Q: What surface does this minibinder cover on its target, a DUF1801 domain-containing protein from the Terrabacteria group?

Target: MAHETFEGIRDRMMPMLRLIASEYESRTPYGYPVVVDAVHEGTIGIEIDPSYALYIVANGPDIVADLYYRSSRTDARSSASREKFSGQPASDRRSLPPIPTDQALRNLIAEIMSRYNAQPGLIHITDS

Starting binder: SFPLPSPKDRRILFRIAKVLLDDDYNEEAFLEFLRRYRIVERLSKNRLIIESEKGRKYFVKLDKYGFVIEIERLN

Co-folded model of the target and the binder:
């Protein structure tokens, strides 16, 4: 079966990611969004703010999408004390079809942006 | 307070601040965190030590994308 290369997907997705980064530049924390273009590490993506990101990753013969988000509604696995925090951000990994459509790629972006726009708060640890 | 860190360090510190702060969308609080904390040691690609302006040190472990998975007070 024919598979699109990681570089081919990168070339198709980068304009989409840069457009979103440009649209959100004034709406997110200082220094965000960050477009990730790490071809030699097999990773591209967008970090929208410290809590929300989409990555497209070369994973052996496959290409996967990792959606990362940290919100109070999805962060139930965290634990905290005065001296220690341990927890995972909520994440979801999707396999891409061998040759994804542009709409499939746009849907991934739309999904992470939808989660960002609906976000709630974080787990707190004090420094005393 | 500390001077603002490099852009690379700011991204790491913002990820840590997101875990530690009550208000994760308040840019002023994030910027204040950057003034109060610095990365003082990099133990590996995903393990580092930060220090508050009051001298409190924390060990921080990150995942492969730089999301915080562990913070532990050292002193």
């Amino acid at each position: 079966m024919a598979h699109e290369t990681f570089e081919g997907i990168r070339d198709r997705m980068m304009p989409m990611l840069r457009l979103i980064a440009s649209e959100y530049e004034s709406r997110t924390p200082y220094g965000y969004p960050v477009v990730v273009d790490a071809v030699h590490e097999g990773t591209i993506g967008i970090e929208i703010d410290p809590s929300y990101a989409l990555y497209i990753v070369a994973n052996g013969p496959d290409i996967v999408a990792d959606l990362y988000y940290r919100s109070s509604r999805t962060d139930a696995r965290s634990s905290a004390s005065r001296e220690k925090f341990s927890g995972q951000p909520a994440s979801d990994r999707r396999s891409l079809p061998p040759i994804p459509t542009d709409q499939a790629l746009r849907n991934l972006i739309a999904e992470i942006m939808s989660r960002y726009n609906a976000q709630p708060g974080l787990i707190h640890i004090t420094d005393s | 307070s500390f001077p603002l860190p490099s852009p690379k360090d700011r991204r790491i510190l913002f990820r840590i601040a997101k875990v530690l702060l009550d208000d994760d969308y308040n840019e002023e609080a994030f910027l204040e965190f950057l003034r109060r904390y610095r990365i003082v040691e990099r133990l590996s690609k995903n393990r580092l030590i930060i220090e508050s302006e009051k001298g409190r040190k924390y060990f921080v472990k990150l995942d492969k994308y730089g999301f915080v998975i562990e913070i532990e007070r050292l002193n």

A: It covers a set of strands and neighbouring loops rich in aromatic side chains. The binder's first helix lies against target Y30, Y32, E47 and P50, a binder loop rests on target Y55 and Y68, and its last strand pairs with the target backbone at E83, F85 and G87. All structures and shifts in binding here come from computation, not experiment.

Q: The best design so far serves as the template, beginning with this one. What do N26D, F67W and I71A do?

A: Binder N26 has no steady contact, F67 rests against target S51, A53, Y55, Y68 and P89, and I71 pairs with the backbone of target F85. Predicted affinity rises sharply, and this becomes the template. W67 now reaches target Y52 and Y69 and hydrogen-bonds to Y55, while A71 keeps the backbone pairing. The larger ring with its NH plausibly suits this pocket, though the changes share the credit.

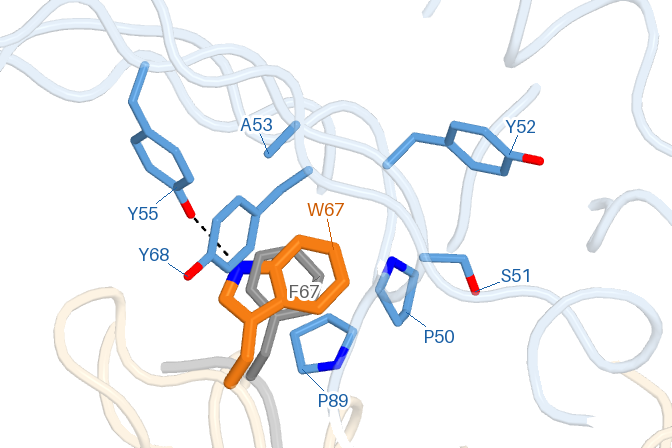
F67W near target Y52, Y55 and Y68, with the old side chain gray, the new one orange and target residues blue. Dashes in these pictures mark polar contacts in a single prediction; the description keeps to bonds found in a majority of the models.

Q: What about Y65E, W67Y and E72R?

A: Binder Y65 covers target Y55, V57, D66 and Y68 and hydrogen-bonds to D66, W67 fills its pocket, and E72 grazes target E83 and K84. Predicted affinity falls steeply, and no reliable binding arrangement emerges. Removing aromatic surface from the loop may be responsible.

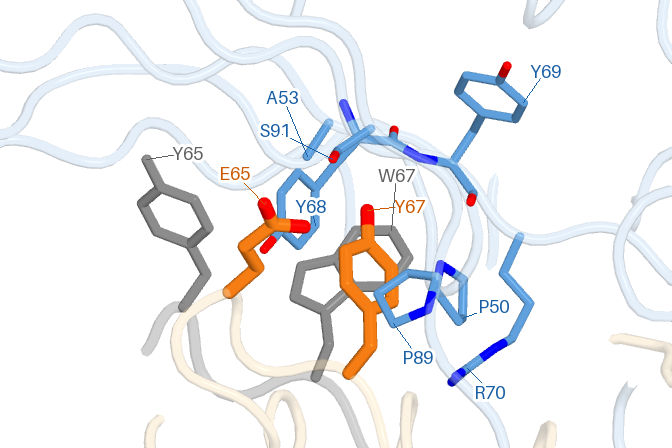
W67Y and Y65E laid onto the template's pose, near target Y68, Y69 and P89.

Q: And V68P alone?

A: Binder V68 leans on target F85, and its backbone hydrogen-bonds to target R70. The result is a large fall in predicted affinity, with the binder's position uncertain. Proline lacks a backbone NH and restricts the chain, so it probably distorts this loop.

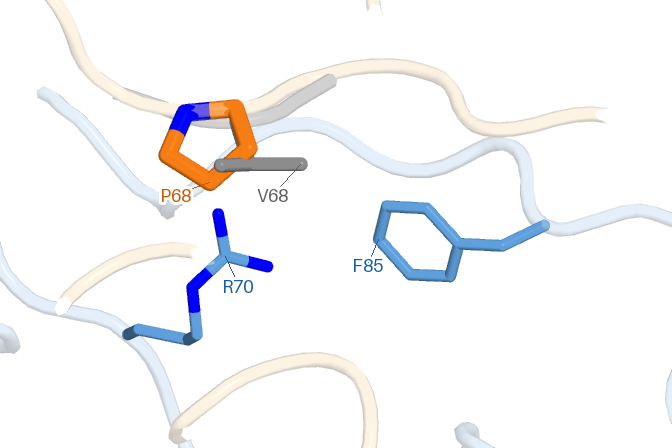
V68P beside target R70 and F85.

Q: How do V19I, Y65R and I69K fare?

A: Binder V19 touches target R70 and F85, Y65 covers the target's Y55 patch, and I69 pairs with the backbone of target G87 while resting on Q88. Predicted affinity falls a long way, leaving no dependable complex. Positive charges may be poor substitutes at these packing sites.

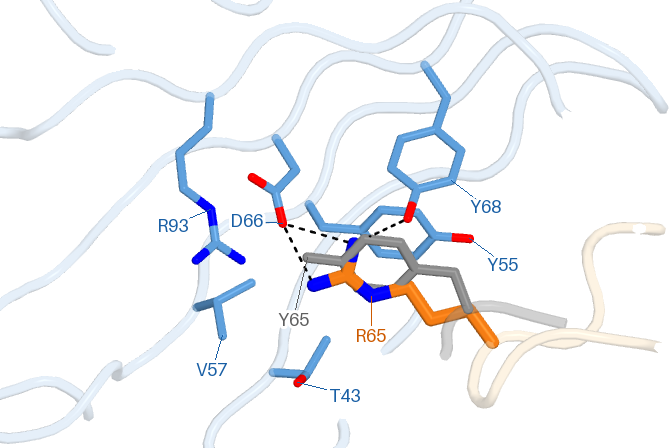
Y65R near target Y55, D66, Y68 and R93.

Q: What happens with R10I, K18I and I69W?

A: Binder R10 lies on target Y30, K18 hydrogen-bonds to target S51, and I69 meets target G87 and Q88. There is a steep fall in predicted affinity. With no trustworthy placement, the loss of a polar partner and crowding at the strand are only guesses.

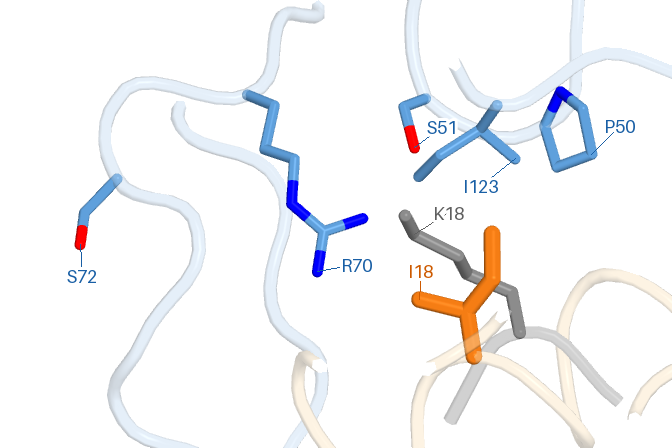
K18I near target P50, S51 and R70.

Q: What does R15L do by itself?

A: Binder R15 forms a salt bridge with target E47, touches P50 and hydrogen-bonds to Y55. Predicted affinity falls sharply, and the binder finds no clear seat. Leucine can make neither polar interaction, which suggests that they help anchor the helix.

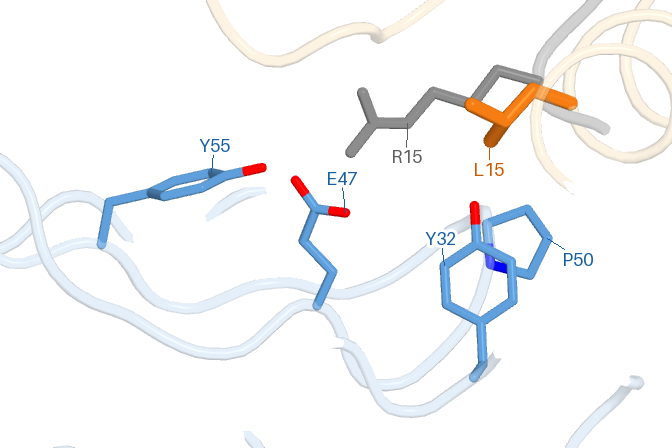
R15L among target Y32, E47, P50 and Y55.

Q: And R11V, K18R and E70D?

A: Binder R11 lies against target Y32 and V34, K18 bonds to target S51, and E70 brushes target F85 and S86. Together they bring a large fall in predicted affinity. The modelled complex is too uncertain for contacts to explain it.

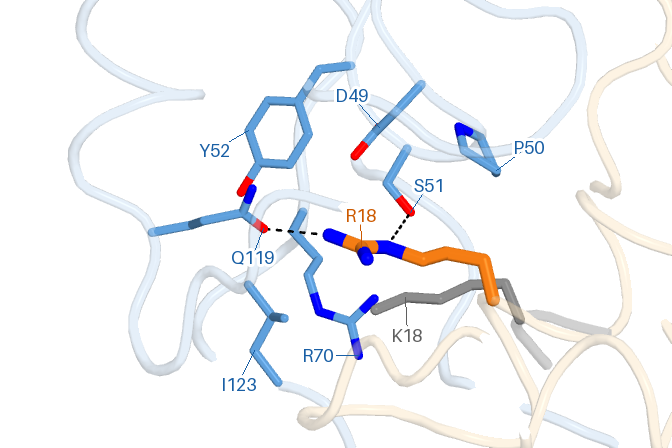
K18R near target D49, P50, S51 and R70.

Q: What follows from F30M, Y65F and G66N?

A: Binder F30 touches target I123, Y65 covers its patch and bonds to target D66, and G66 has no steady partner. Predicted affinity rises, making this the template. F65 stays on target Y55 and Y68 without the D66 bond, M30 skims target P50, and N66 has no lasting contact. Elsewhere, binder Y58 settles against target R82, while binder K18 and D63 lose hydrogen bonds. The ring at 65 seems to matter more than its hydroxyl, but no change is isolated.

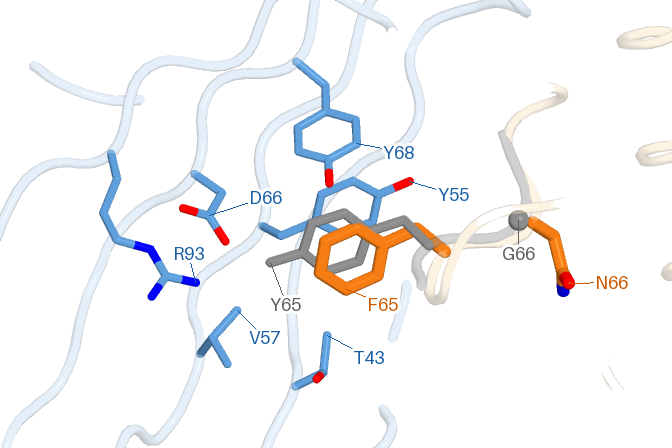
Y65F and G66N near target Y55, D66 and Y68.

Q: How about R11L, K18L and R73H?

A: Binder R11 meets target Y32 and V34, K18 now rests on target P50, and binder R73 holds target E83 by backbone pairing, packing and a salt bridge. Predicted affinity falls heavily, without a credible docked structure. Giving up these long, charged side chains, and the salt bridge with them, may contribute.

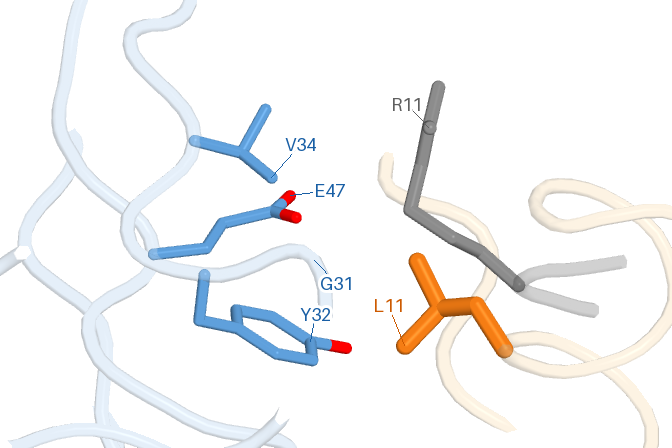
R11L near target Y32, V34 and E47.

Q: What of D22S, F65Y and V68N?

A: Binder D22 lightly touches target A80, S81 and R82, F65 covers target Y55 and Y68, and V68 meets target R70 and F85. The fall in predicted affinity is large, and the arrangement is unresolved. Earlier templates accommodate tyrosine at 65, so a polar asparagine against target F85 is a likelier suspect.

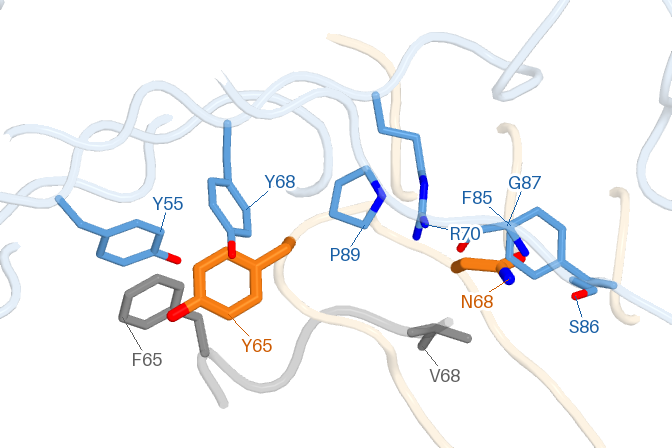
F65Y and V68N laid onto the template's pose, near target Y55, Y68, R70 and F85.

Q: And K18R, D63S and I69T?

A: Binder K18 rests on target P50, D63 grazes target Y68 and P89, and I69 meets target G87 and Q88. Predicted affinity falls far, with no convincing fit to inspect. Threonine keeps isoleucine's branching but is smaller and more polar, which could matter.

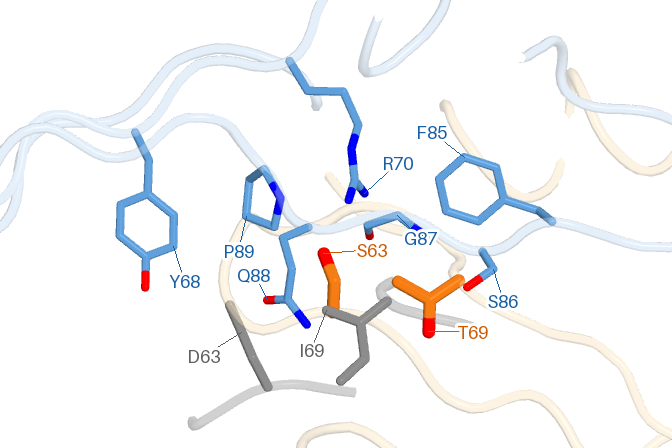
I69T and D63S laid onto the template's pose, near target Y68, G87 and Q88.

Q: What does I69L do on its own?

A: Binder I69 pairs with target G87 and lays its side chain on Q88. Predicted affinity falls sharply. L69 keeps the backbone bond but leaves target Q88, and binder Y58 loses its hold on target R82. New packing elsewhere, including binder L20 on target F85, does not compensate. Isoleucine branches next to the backbone and favors strands, so it may set this segment's shape better.

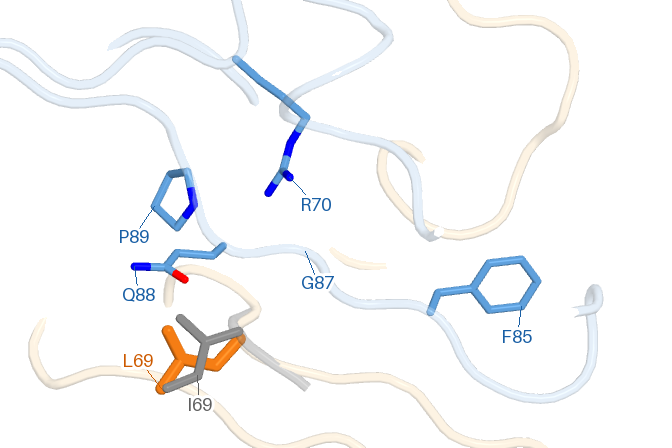
I69L beside target F85, G87 and Q88.

Q: Where do R11V, D22F and L31F lead?

A: Binder R11 lies on target Y32 and V34, D22 skims the target loop around S81, and L31 touches target Y30. Predicted affinity falls. V11 retains only target Y32, F22 finds no steady partner, F31 stays on target Y30, and binder Y58 stops packing against target R82. Valine's shorter reach may be part of the cost.

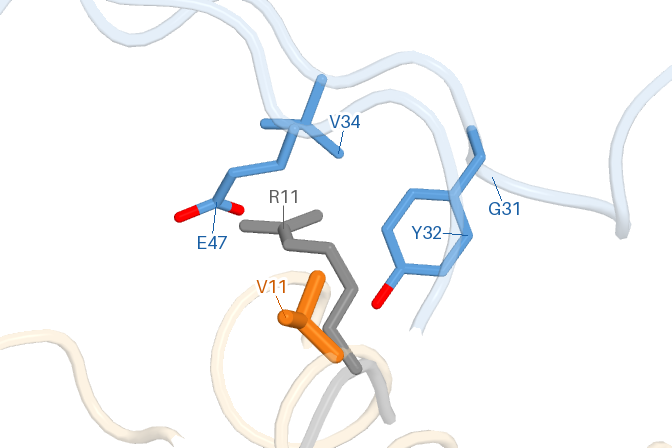
R11V near target Y32, V34 and E47.

Q: What about K18H, F65R and R73I?

A: Binder K18 touches target P50, F65 covers target Y55 and Y68, and binder R73 bridges to target E83. Predicted affinity falls steeply, and the binder cannot be placed with confidence. Losing both a packing ring and a salt bridge is a plausible cause.

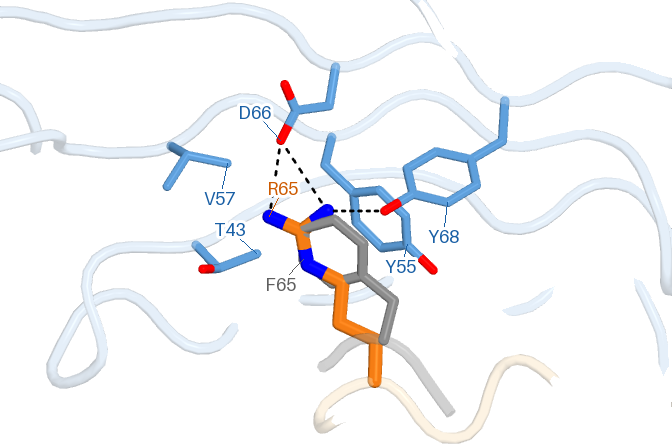
F65R near target Y55, D66 and Y68.

Q: How do V19I, K61E and W67F turn out?

A: Binder V19 touches target R70 and F85, K61 has no steady contact, and W67 fills its pocket, bonded to target Y55. A large fall in predicted affinity follows. The binder shifts, and F67 lacks that bond and the reach to target Y52 and Y69. I19 meets target F85 and G87, E61 stays free, and binder V68 loses its bond to target R70. This supports a preference for tryptophan without isolating it.

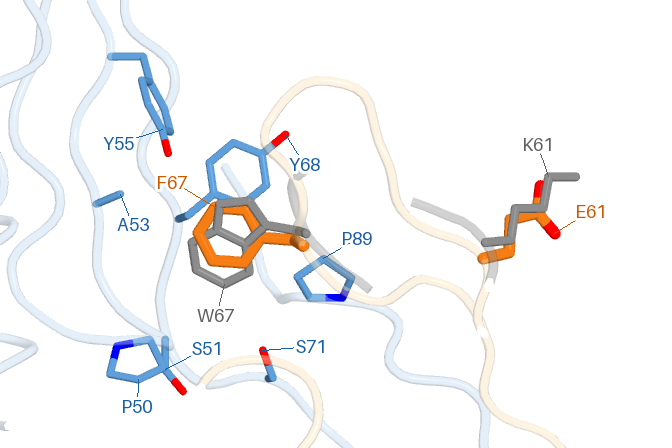
W67F and K61E, with target S51, Y55, Y68 and P89.

Q: And L4E alone?

A: Binder L4 sits in the opening loop, with no steady target contact. Predicted affinity rises, and this design becomes the template. E4 has no steady contact either. Binder F14 gains target P29 and P50, binder R15 bonds to the backbone of target P50, and binder F14 and L31 leave target Y30. The helix may settle differently, though the contacts do not show why glutamate would cause that.

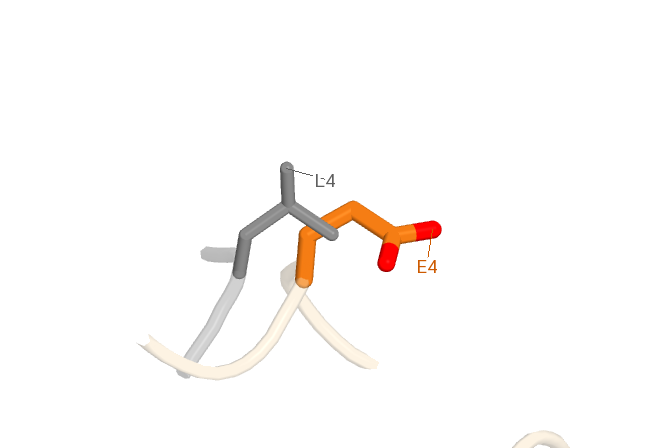
L4E, with no target residue close enough to be drawn.

Q: What comes of R10E, K18E and K64I?

A: Binder R10 lies on target Y30 and bonds to its backbone, K18 touches target P50, and K64 sits near the like charge of target R93. Predicted affinity falls greatly, with no well-defined complex. Any relief of repulsion at 64 is perhaps outweighed by the charge reversals on the helix.

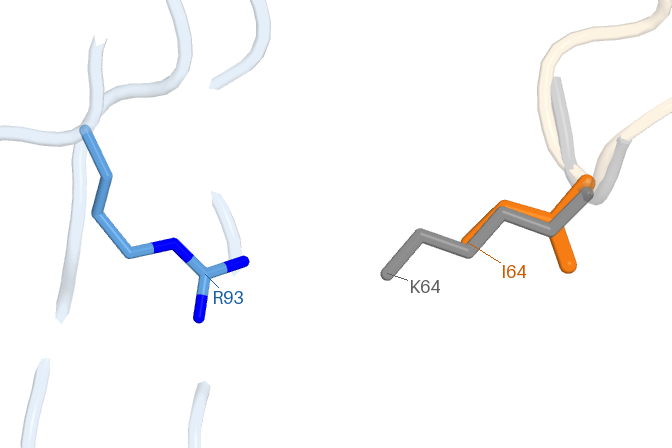
K64I laid onto the template's pose, near target R93.

Q: What about L21Q, Y25I and I69L?

A: The backbone of binder L21 bonds to target R73, Y25 rests on target S72 and G121, and I69 meets target G87 and Q88. Predicted affinity falls far below the template's. Q21 only brushes target R73 and R82, I25 has no steady contact, and L69 again leaves target Q88. Since I69L is costly alone, it may explain much of this.

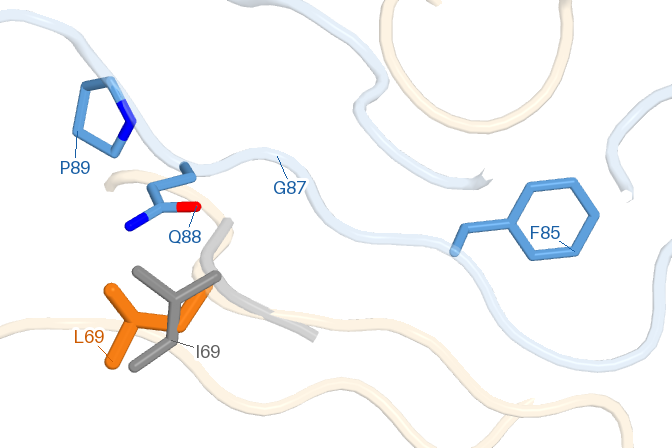
I69L near target F85, G87, Q88 and P89.

Q: And F14L, F65K and I69L?

A: Binder F14 lies against target P29, Y32 and P50, F65 covers target Y55 and Y68, and I69 meets target G87 and Q88. Predicted affinity falls sharply. L14 keeps only target Y32, and K65 only target Y55, so the lost rings probably contribute. L69 does touch target Q88 here, a caution against blaming leucine's cost on that contact alone.

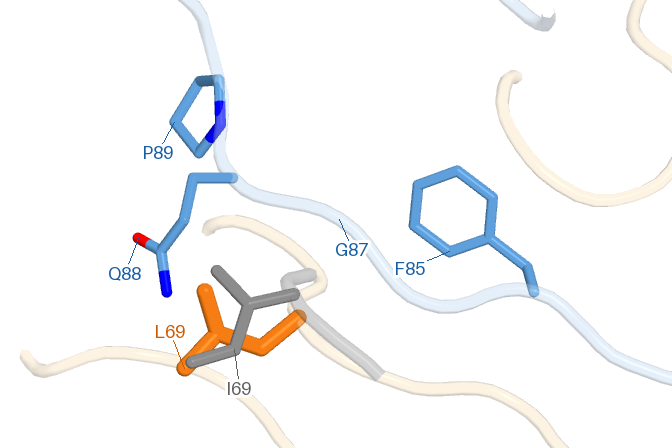
I69L with target F85, G87, Q88 and P89.

Q: Which design is best overall?

A: The template carrying L4E, N26D, F30M, Y65F, G66N, F67W and I71A. Its predicted affinity is far above the starting binder's, and its interface is modelled with confidence.

Final binder: SFPEPSPKDRRILFRIAKVLLDDDYDEEAMLEFLRRYRIVERLSKNRLIIESEKGRKYFVKLDKFNWVIEAERLN

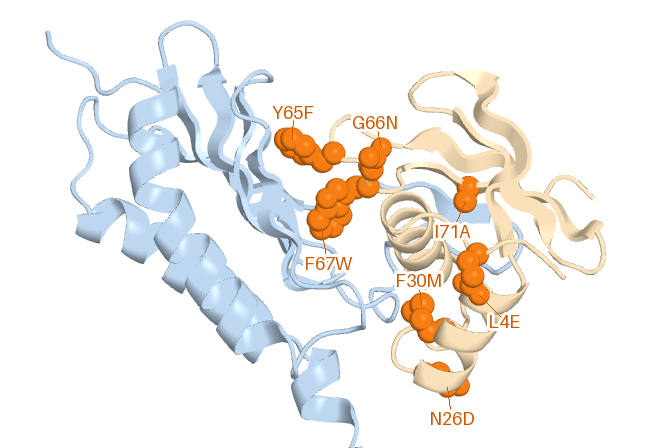
The final complex, with the target pale blue, the binder pale orange and side chains that differ from the start as orange spheres.

Q: So what does this target want from a binder?

A: The predictions favor an aromatic binder loop over target Y55 and Y68, with phenylalanine at 65 and tryptophan at 67, followed by valine at 68 against target F85. They favor a strand paired with target G87, F85 and E83, carrying isoleucine at 69 and arginine at 73, while alanine suffices at 71. On the binder's helix, they favor arginine at 15 for target E47 and a ring at 14 near target P50. Away from the interface, they prefer glutamate to leucine at 4.

The clearest changes to avoid are R15L, V68P and I69L, each of which sharply lowers predicted affinity alone. Designs with a charge at binder position 65, or with replacements for binder R10, R11, F14, K18 or R73, also fare poorly, but those warnings come only from combined changes.